# Antibody contacts on a rubrerythrin diiron-binding domain

A lysine on one of the target's helices stood out at this site, where it met polar groups from both chains of the starting antibody Fv. The target was a rubrerythrin diiron-binding domain-containing protein from an Omnitrophica bacterium. All structures and changes in binding were computed, not measured.

Target sequence: MKYLRKDKFSKPFTASDILNLALEKEKSSYEFYSKIIEQTKNASLLKLLKQLKDAELGHIRAIKALISK

Starting binder: VH: QVQLVQSGAEVKKPGSSVKVSCKASGGTFSNSEFGWVRQAPGQGLEWVGSVNRNNGKANYARKFQGRVTITADKSSNIAYMELTSLRFEDTAVYYCARNFYYRDSSGRYLLTYALDVWGQGTTVTVSS VL: QSALTQPPSASGSPGQSVTISCTGTYNDSLDGNSISWYQQHAGKVPKLMIFEVSKRPSGVPDRFSGSKSGNTASLTVSGLQAEDEADYYCSSGDLVKDIMVFGGGTKLTVL

Modelled complex:
């Protein structure tokens, strides 16, 4: 998470800045679910966590496609 | 179609540096990455790193972190790989290759992390 | 090393099918990764045979097929021909970490 503005001379976010920030957030979420999955024994919760992880992977692919345009 | 043409063979001493070039021509390279792969004599393929042509972002295999720099010139479509502090075990053929986009069945364009076009290779020999 | 393990060699007679395995280091280590296969004849540059687990580039014969089950990706060469004699490498691309890794290679001999 980026800090709120610390001084009045900070540049506004470009579209590229926003997409790269979003990409890093999605990667962090993907890795978070991967870690939690390793520690989870409950079958129903594991199924849900794998679904959430797969959704994050889909978001990562979509953002990467936009950045590469 | 797209062709990748690499610079010529190099003979280097231990401790020196080498810079290999790779020029893309004959087609559209946009939305692709240059990958670098090496192969020591009698050995397998080893990924060195990559660079995104459009934004210059590079990624490196951990083994090469700190010794390799991979760059691209967007206007000329030339990529460069520079390897420093050369060792005997750096003797290899160095390939550049294209990491391309594919449109999947859902209509998304995805970077494949597959290398569909390969340069001819550049032999780098490190000997004293 | 988060390596991909391939058998060092494989063999088959003309007309047979041969399957080459590519195994990750732990359960689900290939999940979400792009798997590709490369053919390399002696003295030649590698050629992409399969990408994204099972897709064939234009010009690759349909007797080359790829699959994945659990932690193992497989390349199957059916109707084996003399020109299939080559080294075969798998690779795994991690789009979260933006890295690739190759397997150690399998020398396919046509008997």
């Amino acid at each position: 998470m980026k800090y709120l503005r610390k001084d009045k001379f900070s540049k506004p976010f470009t579209a590229s800045d926003i997409l790269n920030l979003a990409l890093e957030k999605e990667k962090s979420s993907y890795e978070f679910y991967s870690k939690i999955i390793e520690q989870t024994k409950n079958a129903s919760l594991l199924k849900l966590l794998k679904q959430l992880k797969d959704a994050e992977l889909g978001h990562i692919r979509a953002i990467k496609a936009l950045i590469s345009k | 179609q797209v062709q990748l043409v690499q610079s010529g063979a190099e003979v280097k001493k231990p401790g020196s540096s080498v810079k290999v070039s790779c020029k893309a021509s004959g087609g559209t390279f946009s939305n692709s990455e240059f990958g670098w792969v090496r192969q020591a004599p009698g050995q397998g393929l080893e990924w060195v790193g990559s660079v995104n042509r459009n934004n210059g972002k590079a990624n490196y295999a951990r083994k090469f972190q700190g010794r390799v720099t991979i760059t691209a010139d967007k206007s000329s479509n030339i990529a460069y790989m520079e390897l420093t502090s050369l060792r005997f075990e750096d003797t290899a053929v160095y390939y550049c290759a294209r990491n391309f986009y594919y449109r999947d069945s859902s209509g998304r364009y995805l970077l494949t992390y597959a290398l569909d076009v390969w340069g001819q290779g550049t032999t780098v020999t490190v000997s004293s | 090393q988060s390596a991909l393990t391939q058998p060092p060699s494989a063999s088959g007679s003309p007309g047979q099918s041969v399957t080459i395995s590519c195994t990750g280091t732990y359960n689900d280590s290939l999940d979400g990764n792009s798997i590709s296969w490369y053919q390399q004849h002696a003295g030649k540059v590698p050629k992409l045979m399969i990408f994204e687990v099972s897709k064939r580039p234009s010009g690759v014969p349909d007797r080359f097929s790829g699959s994945k089950s659990g932690n193992t990706a497989s390349l199957t060469v059916s109707g084996l021909q003399a020109e299939d004699e080559a080294d075969y490498y798998c690779s795994s691309g991690d789009l979260v970490k933006d890295i690739m890794v190759f397997g150690g290679g399998t020398k396919l001999t046509v008997l």

Numbering ran sequentially along each chain, not by an antibody scheme. The lysine, target Lys64, hydrogen-bonded to heavy-chain Tyr113 and the backbone of light-chain Leu95. Both it and target Lys27 formed salt bridges with light-chain Asp98. Each candidate was built from and compared with the current lead, initially the starting binder.

## The light-chain loops at target Lys27 and Tyr30

The first candidate had histidine in place of heavy-chain Asn54, asparagine in place of light-chain Lys97 and tryptophan in place of light-chain Asp98. Their predicted effect was to weaken binding. No reliable pose emerged. Asn54 had hydrogen-bonded to the backbone of target Ser68, while Lys97 had only grazed target Glu31. Losing the Asp98 salt bridges was one plausible cause.

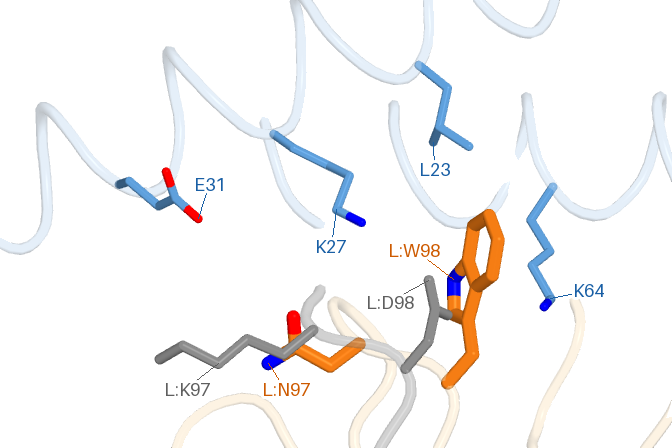
Tryptophan in place of light-chain Asp98 and asparagine in place of Lys97 (old side chains gray, new orange), with target Lys27, Glu31 and Lys64 in blue. In every panel, a dashed line is a polar contact in that particular model; the discussion ignores those that don't recur across predictions.

Phenylalanine in place of light-chain Asp31, with serine in place of light-chain Asp98, reduced predicted binding. The complex could not be modelled with confidence. Asp31 had scarcely reached target Tyr30, so suspicion again fell on removing the negative charge between the target lysines.

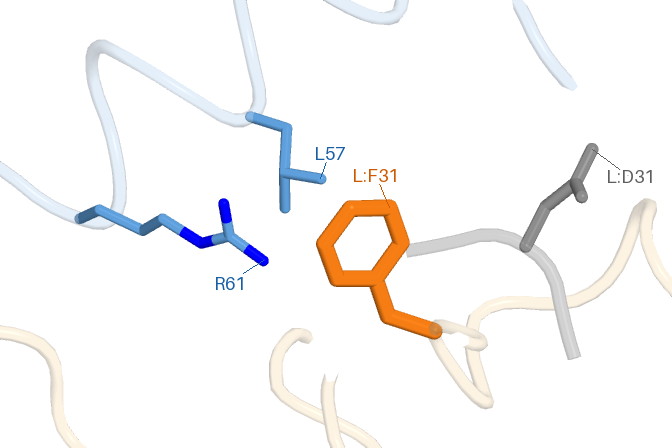
Phenylalanine in place of light-chain Asp31, overlaid on the earlier pose, with target Leu57 and Arg61.

## The CDR3 loops around target Arg61

The candidate with glycine in place of heavy-chain Leu110 was predicted to perform on a par with the current lead. Leucine had rested against target Arg61, whereas glycine made no lasting contact, suggesting that this packing contributed little. The edit was not kept.

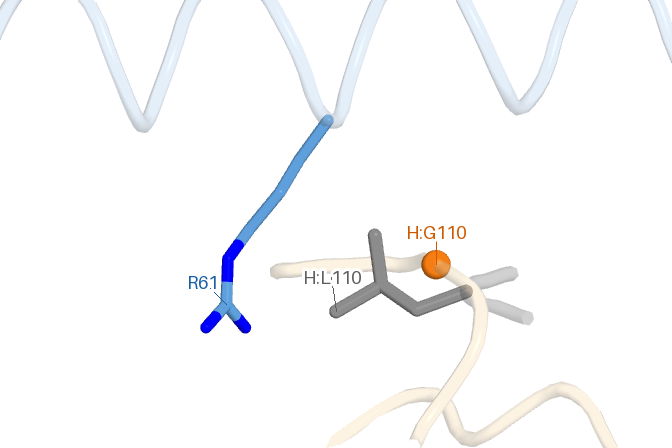
Glycine in place of heavy-chain Leu110, with target Arg61.

With aspartate in place of heavy-chain Leu110, glutamine in place of light-chain Leu95 and tryptophan in place of light-chain Val96, the binder was expected to bind less tightly. Its placement was uncertain. Leu95 had covered target Leu57 and Arg61, and Val96 had nestled against target Lys27, Tyr30 and Glu31. Added polarity or bulk may have spoiled those fits.

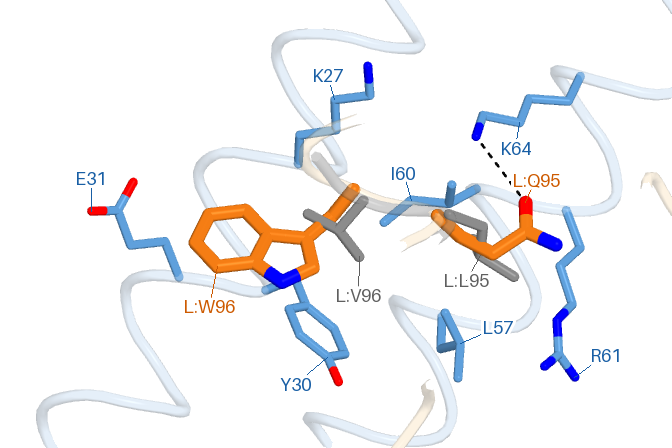
Glutamine in place of light-chain Leu95 and tryptophan in place of Val96, with target Lys27, Tyr30, Leu57 and Arg61.

Next came tyrosine in place of heavy-chain Thr112 and phenylalanine in place of light-chain Leu95. The predicted outcome was a gain of affinity, and this became the current lead. Tyr112 lay against target Arg61, where threonine had made no stable contact; aromatic rings often suit arginine's flat charged group. Phe95 retained the packing on target Leu57 and Arg61 and traded a backbone hydrogen bond to Lys64 for packing. At target Ser68, heavy-chain Ser32 gained hydrogen bonds and packing, while heavy-chain Tyr101 lost its hydrogen bond.

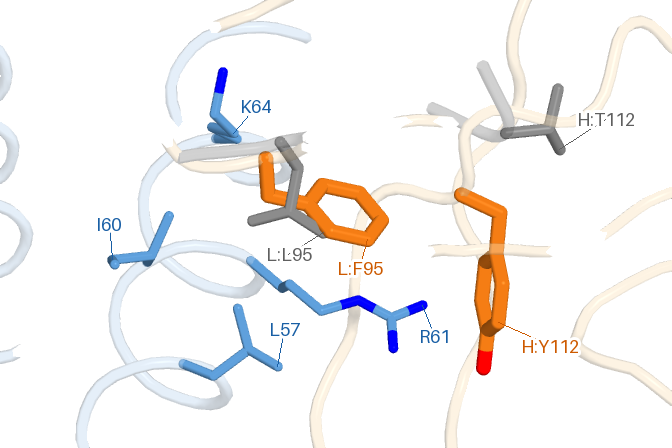
Phenylalanine in place of light-chain Leu95 and tyrosine in place of heavy-chain Thr112, with target Leu57, Arg61 and Lys64.

## Along the target's C-terminal helix

For arginine in place of heavy-chain Asn52, the computed verdict was worsened binding. Asparagine had hydrogen-bonded to target Ser68, and the arginine form gave no dependable pose. A long, charged side chain probably fitted poorly where a short amide had sufficed.

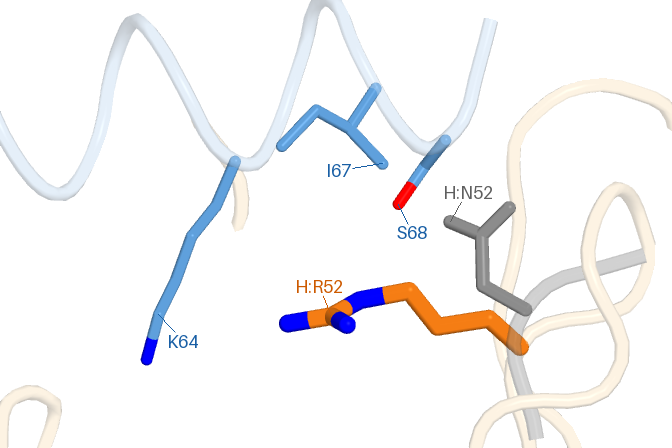
Arginine in place of heavy-chain Asn52, with target Lys64, Ile67 and Ser68.

The predicted effect of glutamine in place of both heavy-chain Arg108 and Leu111 was to leave binding about as it was. Position 108 stayed peripheral. Gln111 packed against target Arg61 and Lys64 instead of Lys64 and Ala65, and added backbone hydrogen bonding to Arg61. The exchange seemed roughly even, and neither edit was retained.

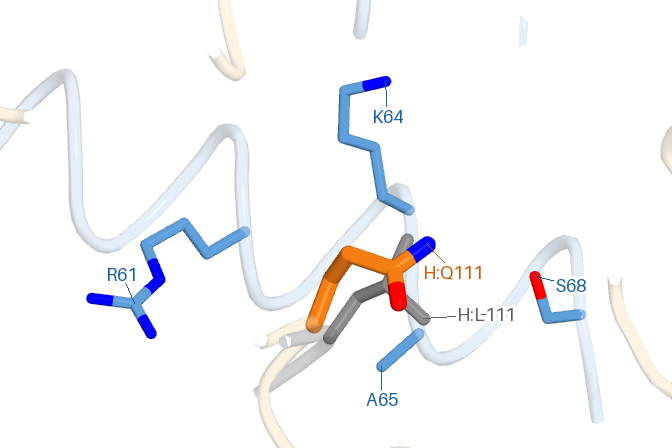
Glutamine in place of heavy-chain Leu111, with target Arg61, Lys64 and Ala65.

Aspartate in place of heavy-chain Asn55, with isoleucine in place of light-chain Asp98, sharply reduced predicted binding. No trustworthy pose was found. Asn55 had only brushed target Ser16, Asn20 and Ile67, so the likelier cause was a hydrocarbon side chain unable to pair with target Lys27 and Lys64.

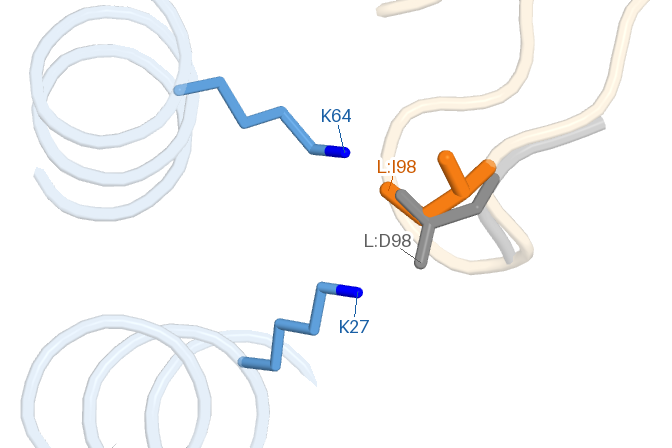
Isoleucine in place of light-chain Asp98, overlaid on the earlier pose, with target Lys27 and Lys64.

The form with serine in place of heavy-chain Asn31 performed much like the current lead in the predictions. Either residue merely skimmed target Ser68, and heavy-chain Asn54 lost its bond to the Ser68 backbone without evident cost. The edit was set aside.

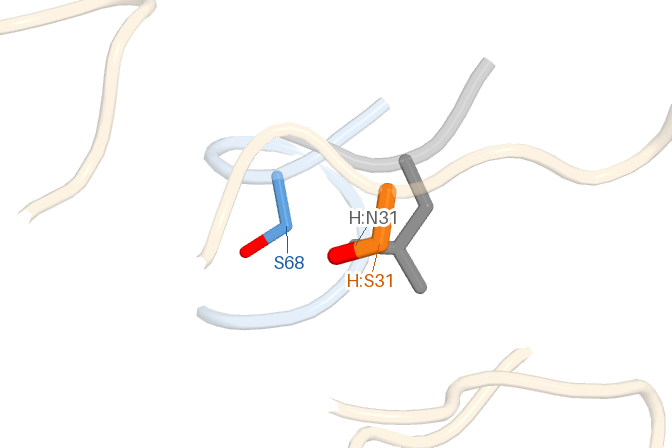
Serine in place of heavy-chain Asn31, with target Ser68.

With glycine in place of heavy-chain Asn54 and phenylalanine in place of heavy-chain Tyr113, looser binding was expected. Both edits removed hydrogen-bonding groups: the amide that had held the backbone of target Ile67 and Ser68, and the hydroxyl that had met target Lys64. Heavy-chain Ser32 also lost part of its hold on Ser68. New packing by heavy-chain Asn55 and Arg108 apparently did not compensate.

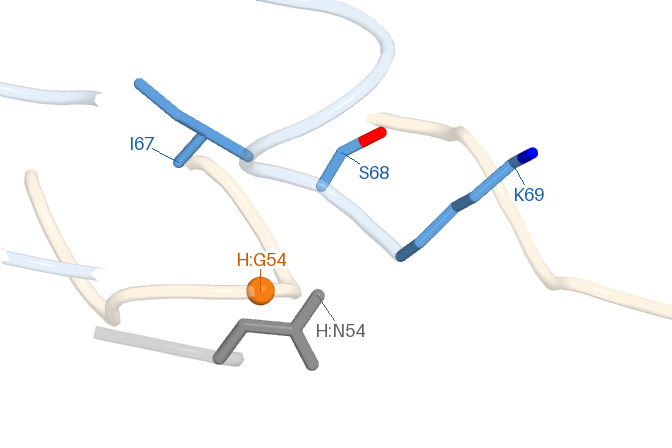
Glycine in place of heavy-chain Asn54, with target Ile67, Ser68 and Lys69.

Another candidate carried glutamine in place of heavy-chain Glu33 and arginine in place of heavy-chain Tyr109. The prediction was a loss of affinity. The original residues had made only glancing contacts and the new pose was uncertain, so contacts explained little. Added positive charge may have been unwelcome near target Arg61 and Lys69.

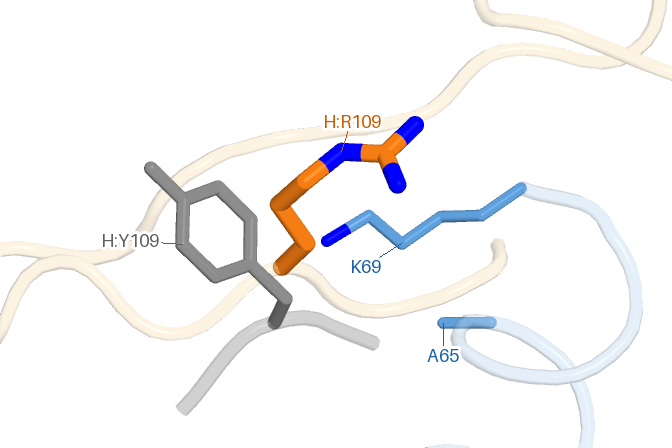
Arginine in place of heavy-chain Tyr109, with target Ala65 and Lys69.

## Heavy-chain CDR3 from target Arg61 to Ser68

With threonine back in place of heavy-chain Tyr112, the modelled verdict was poorer binding. Packing against target Arg61 dwindled to a light touch. Heavy-chain Tyr113 lost its hydrogen bond to target Lys64, although the backbone of light-chain Phe95 gained one. This reversal isolated Tyr112 as a contributor in its own right.

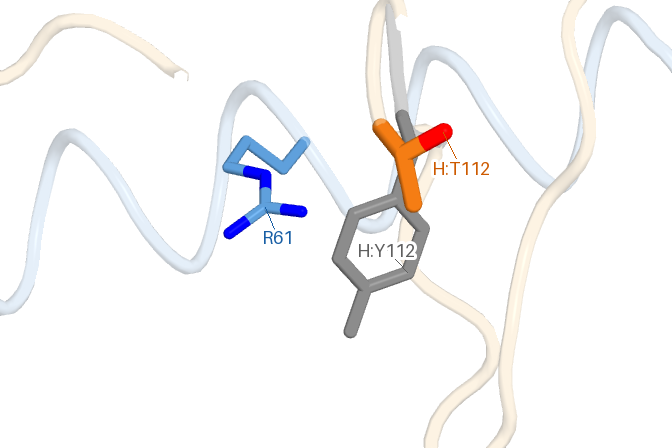
Threonine in place of heavy-chain Tyr112, with target Arg61.

In the heavy chain, methionine in place of Asn54, glutamine in place of Tyr109 and aspartate in place of Leu111 were together predicted to weaken binding. Met54 lost the bonds to the target backbone, and Gln109 stayed marginal. Asp111 gave up leucine's backbone bond to target Arg61 and its packing on Lys64 and Ala65. Heavy-chain Ser32 also let go of target Ser68. These losses seemingly outweighed gains such as a salt bridge between light-chain Asp28 and target Lys50.

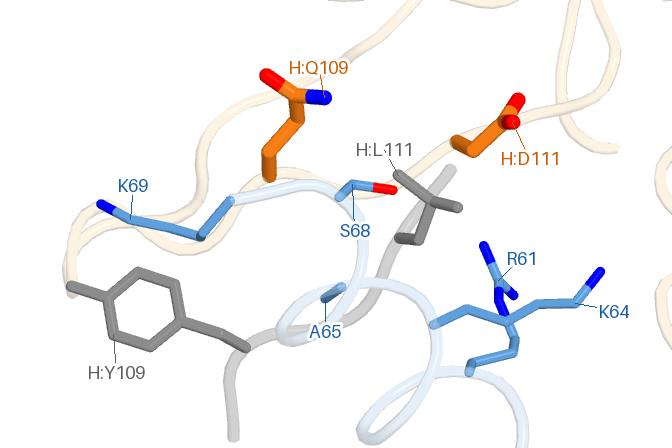
Aspartate in place of heavy-chain Leu111 and glutamine in place of Tyr109, with target Arg61, Lys64, Ala65 and Ser68.

Tyrosine in place of heavy-chain Leu111 boosted predicted binding and was carried forward. It kept leucine's contacts, extended the packing to target Arg61 and Ser68, and added backbone hydrogen bonding to Arg61. The larger ring probably helped by covering more of the helix. Heavy-chain Tyr113 also settled against target Lys64, while heavy-chain Asn54 lost its bond to the Ser68 backbone.

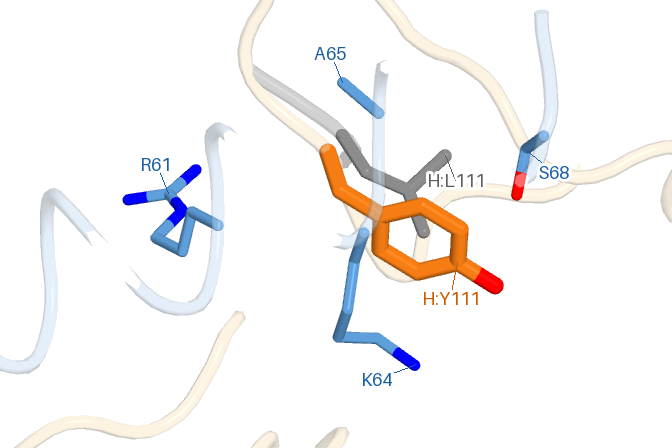
Tyrosine in place of heavy-chain Leu111, with target Arg61, Lys64, Ala65 and Ser68.

## The flanking loops

The candidate with serine in place of light-chain Gly32 was predicted to perform far worse than the current lead. Glycine had lightly touched target Tyr30 and Leu57, whereas serine made a backbone hydrogen bond to target Arg61, and light-chain Phe95 gained packing on target Ile60. However, light-chain Asp28 came near the like-charged target Glu38, and heavy-chain Tyr111 lost its packing on target Ser68. The loop may have needed glycine's flexibility, but the contacts did not explain so large a drop.

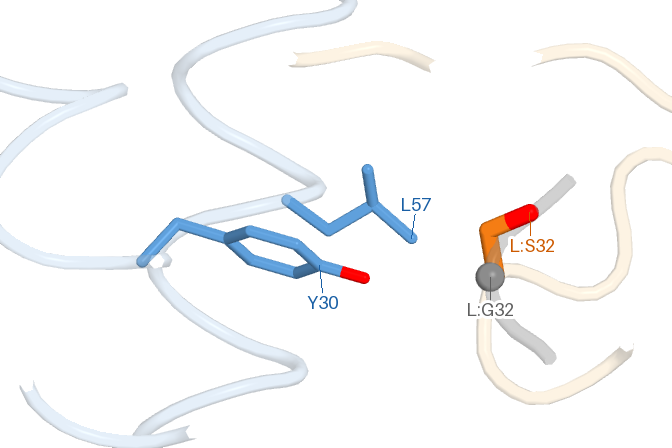
Serine in place of light-chain Gly32, with target Tyr30 and Leu57.

With aspartate in place of Asn54, arginine in place of Asn55 and glycine in place of Tyr112, all in the heavy chain, the binder was expected to bind much less tightly. Arg55 hydrogen-bonded to target Ser16 and leaned on Ile67. Yet Asp54, lacking an amide donor, lost the bonds to the backbone of target Ile67 and Lys69, and Gly112 hardly reached target Arg61. The missing ring probably explained part of the loss, given the earlier threonine result.

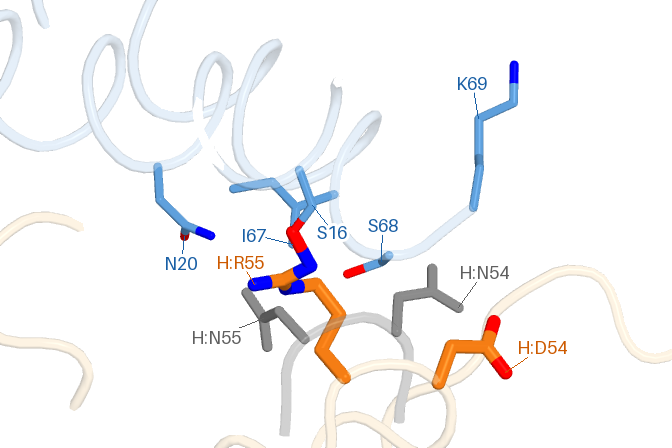
Arginine in place of heavy-chain Asn55 and aspartate in place of Asn54, with target Ser16, Ile67 and Lys69.

Tyrosine in place of light-chain Val96 came with tryptophan in place of light-chain Asp98. The predicted outcome was a large loss of affinity, with no convincing pose. Valine had fitted against target Tyr30 and Glu31, and aspartate had paired with target Lys27 and Lys64. Crowding, lost charge or both could have been responsible.

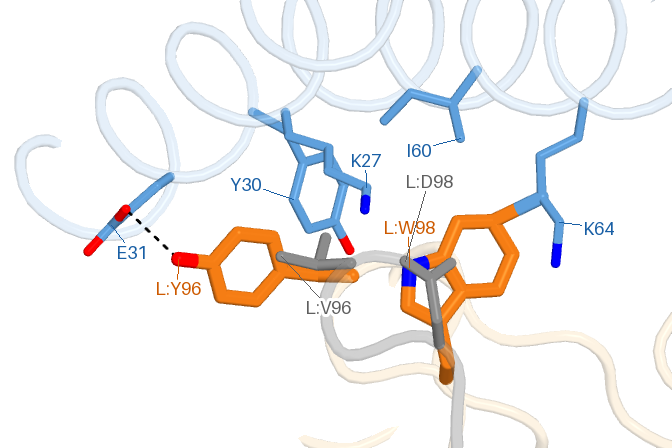
Tyrosine in place of light-chain Val96 and tryptophan in place of Asp98, with target Lys27, Tyr30, Glu31 and Lys64.

## Heavy-chain CDR3 around target Ala65

For leucine in place of both heavy-chain Phe100 and Tyr101, with valine in place of heavy-chain Leu110, the computed verdict was improved binding, and all were kept. Position 100 still had no persistent contact, and Leu101 covered target Ala65, Ser68 and Lys69 as tyrosine had. Val110 gave up packing on target Arg61 and Ala62. Heavy-chain Tyr111 lost some contact with Arg61, and heavy-chain Asn52 lost its bond to Ser68. A new salt bridge between heavy-chain Glu33 and target Lys64 may have driven the gain, but no single edit could be credited.

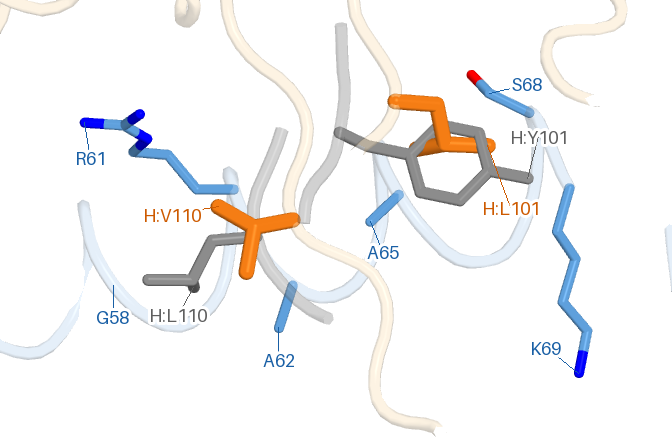
Leucine in place of heavy-chain Tyr101 and valine in place of Leu110, with target Arg61, Ala65, Ser68 and Lys69.

## The whole interface

That candidate was the best overall, with far better predicted binding than the start. It carried heavy-chain Leu100, Leu101, Val110, Tyr111 and Tyr112, plus light-chain Phe95.

Final binder: VH: QVQLVQSGAEVKKPGSSVKVSCKASGGTFSNSEFGWVRQAPGQGLEWVGSVNRNNGKANYARKFQGRVTITADKSSNIAYMELTSLRFEDTAVYYCARNLLYRDSSGRYVYYYALDVWGQGTTVTVSS VL: QSALTQPPSASGSPGQSVTISCTGTYNDSLDGNSISWYQQHAGKVPKLMIFEVSKRPSGVPDRFSGSKSGNTASLTVSGLQAEDEADYYCSSGDFVKDIMVFGGGTKLTVL

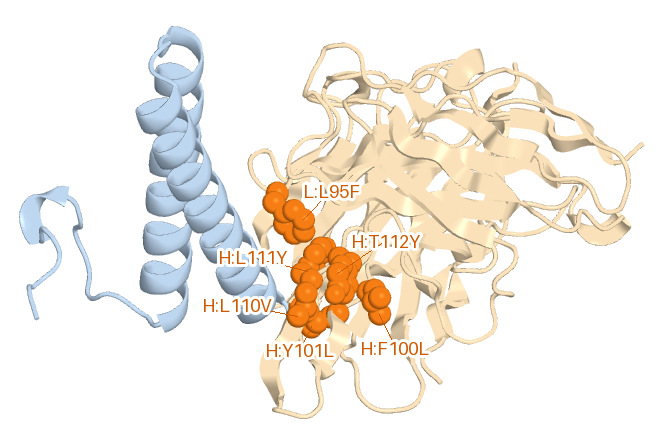
The final complex, with the target pale blue, the binder pale orange and side chains that differ from the start as orange spheres.

The predictions favored aromatic and aliphatic side chains along the target from Arg61 to Lys69. Tyrosines at heavy-chain 111 and 112 had support from single edits, although Tyr112 was not among the final pose's main contacts. Heavy-chain Leu101 and Tyr109 and light-chain Phe95 supplied further packing, with compact light-chain Val96 against target Tyr30.

They also favored acidic partners for the target's basic residues: light-chain Asp98 for Lys27 and Lys64, heavy-chain Glu33 for Lys64, and light-chain Glu52 for Arg61. Small polar residues, heavy-chain Ser32, Asn52 and Asn54, held the backbone at the target's C terminus, and heavy-chain Tyr113 hydrogen-bonded to target Lys64.

The changes to avoid were arginine at heavy-chain 52, a small residue at heavy-chain 112 and serine in place of light-chain Gly32. Replacing light-chain Asp98 or heavy-chain Asn54, or enlarging light-chain Val96, also always accompanied weaker predicted binding, though none of those edits was tested alone.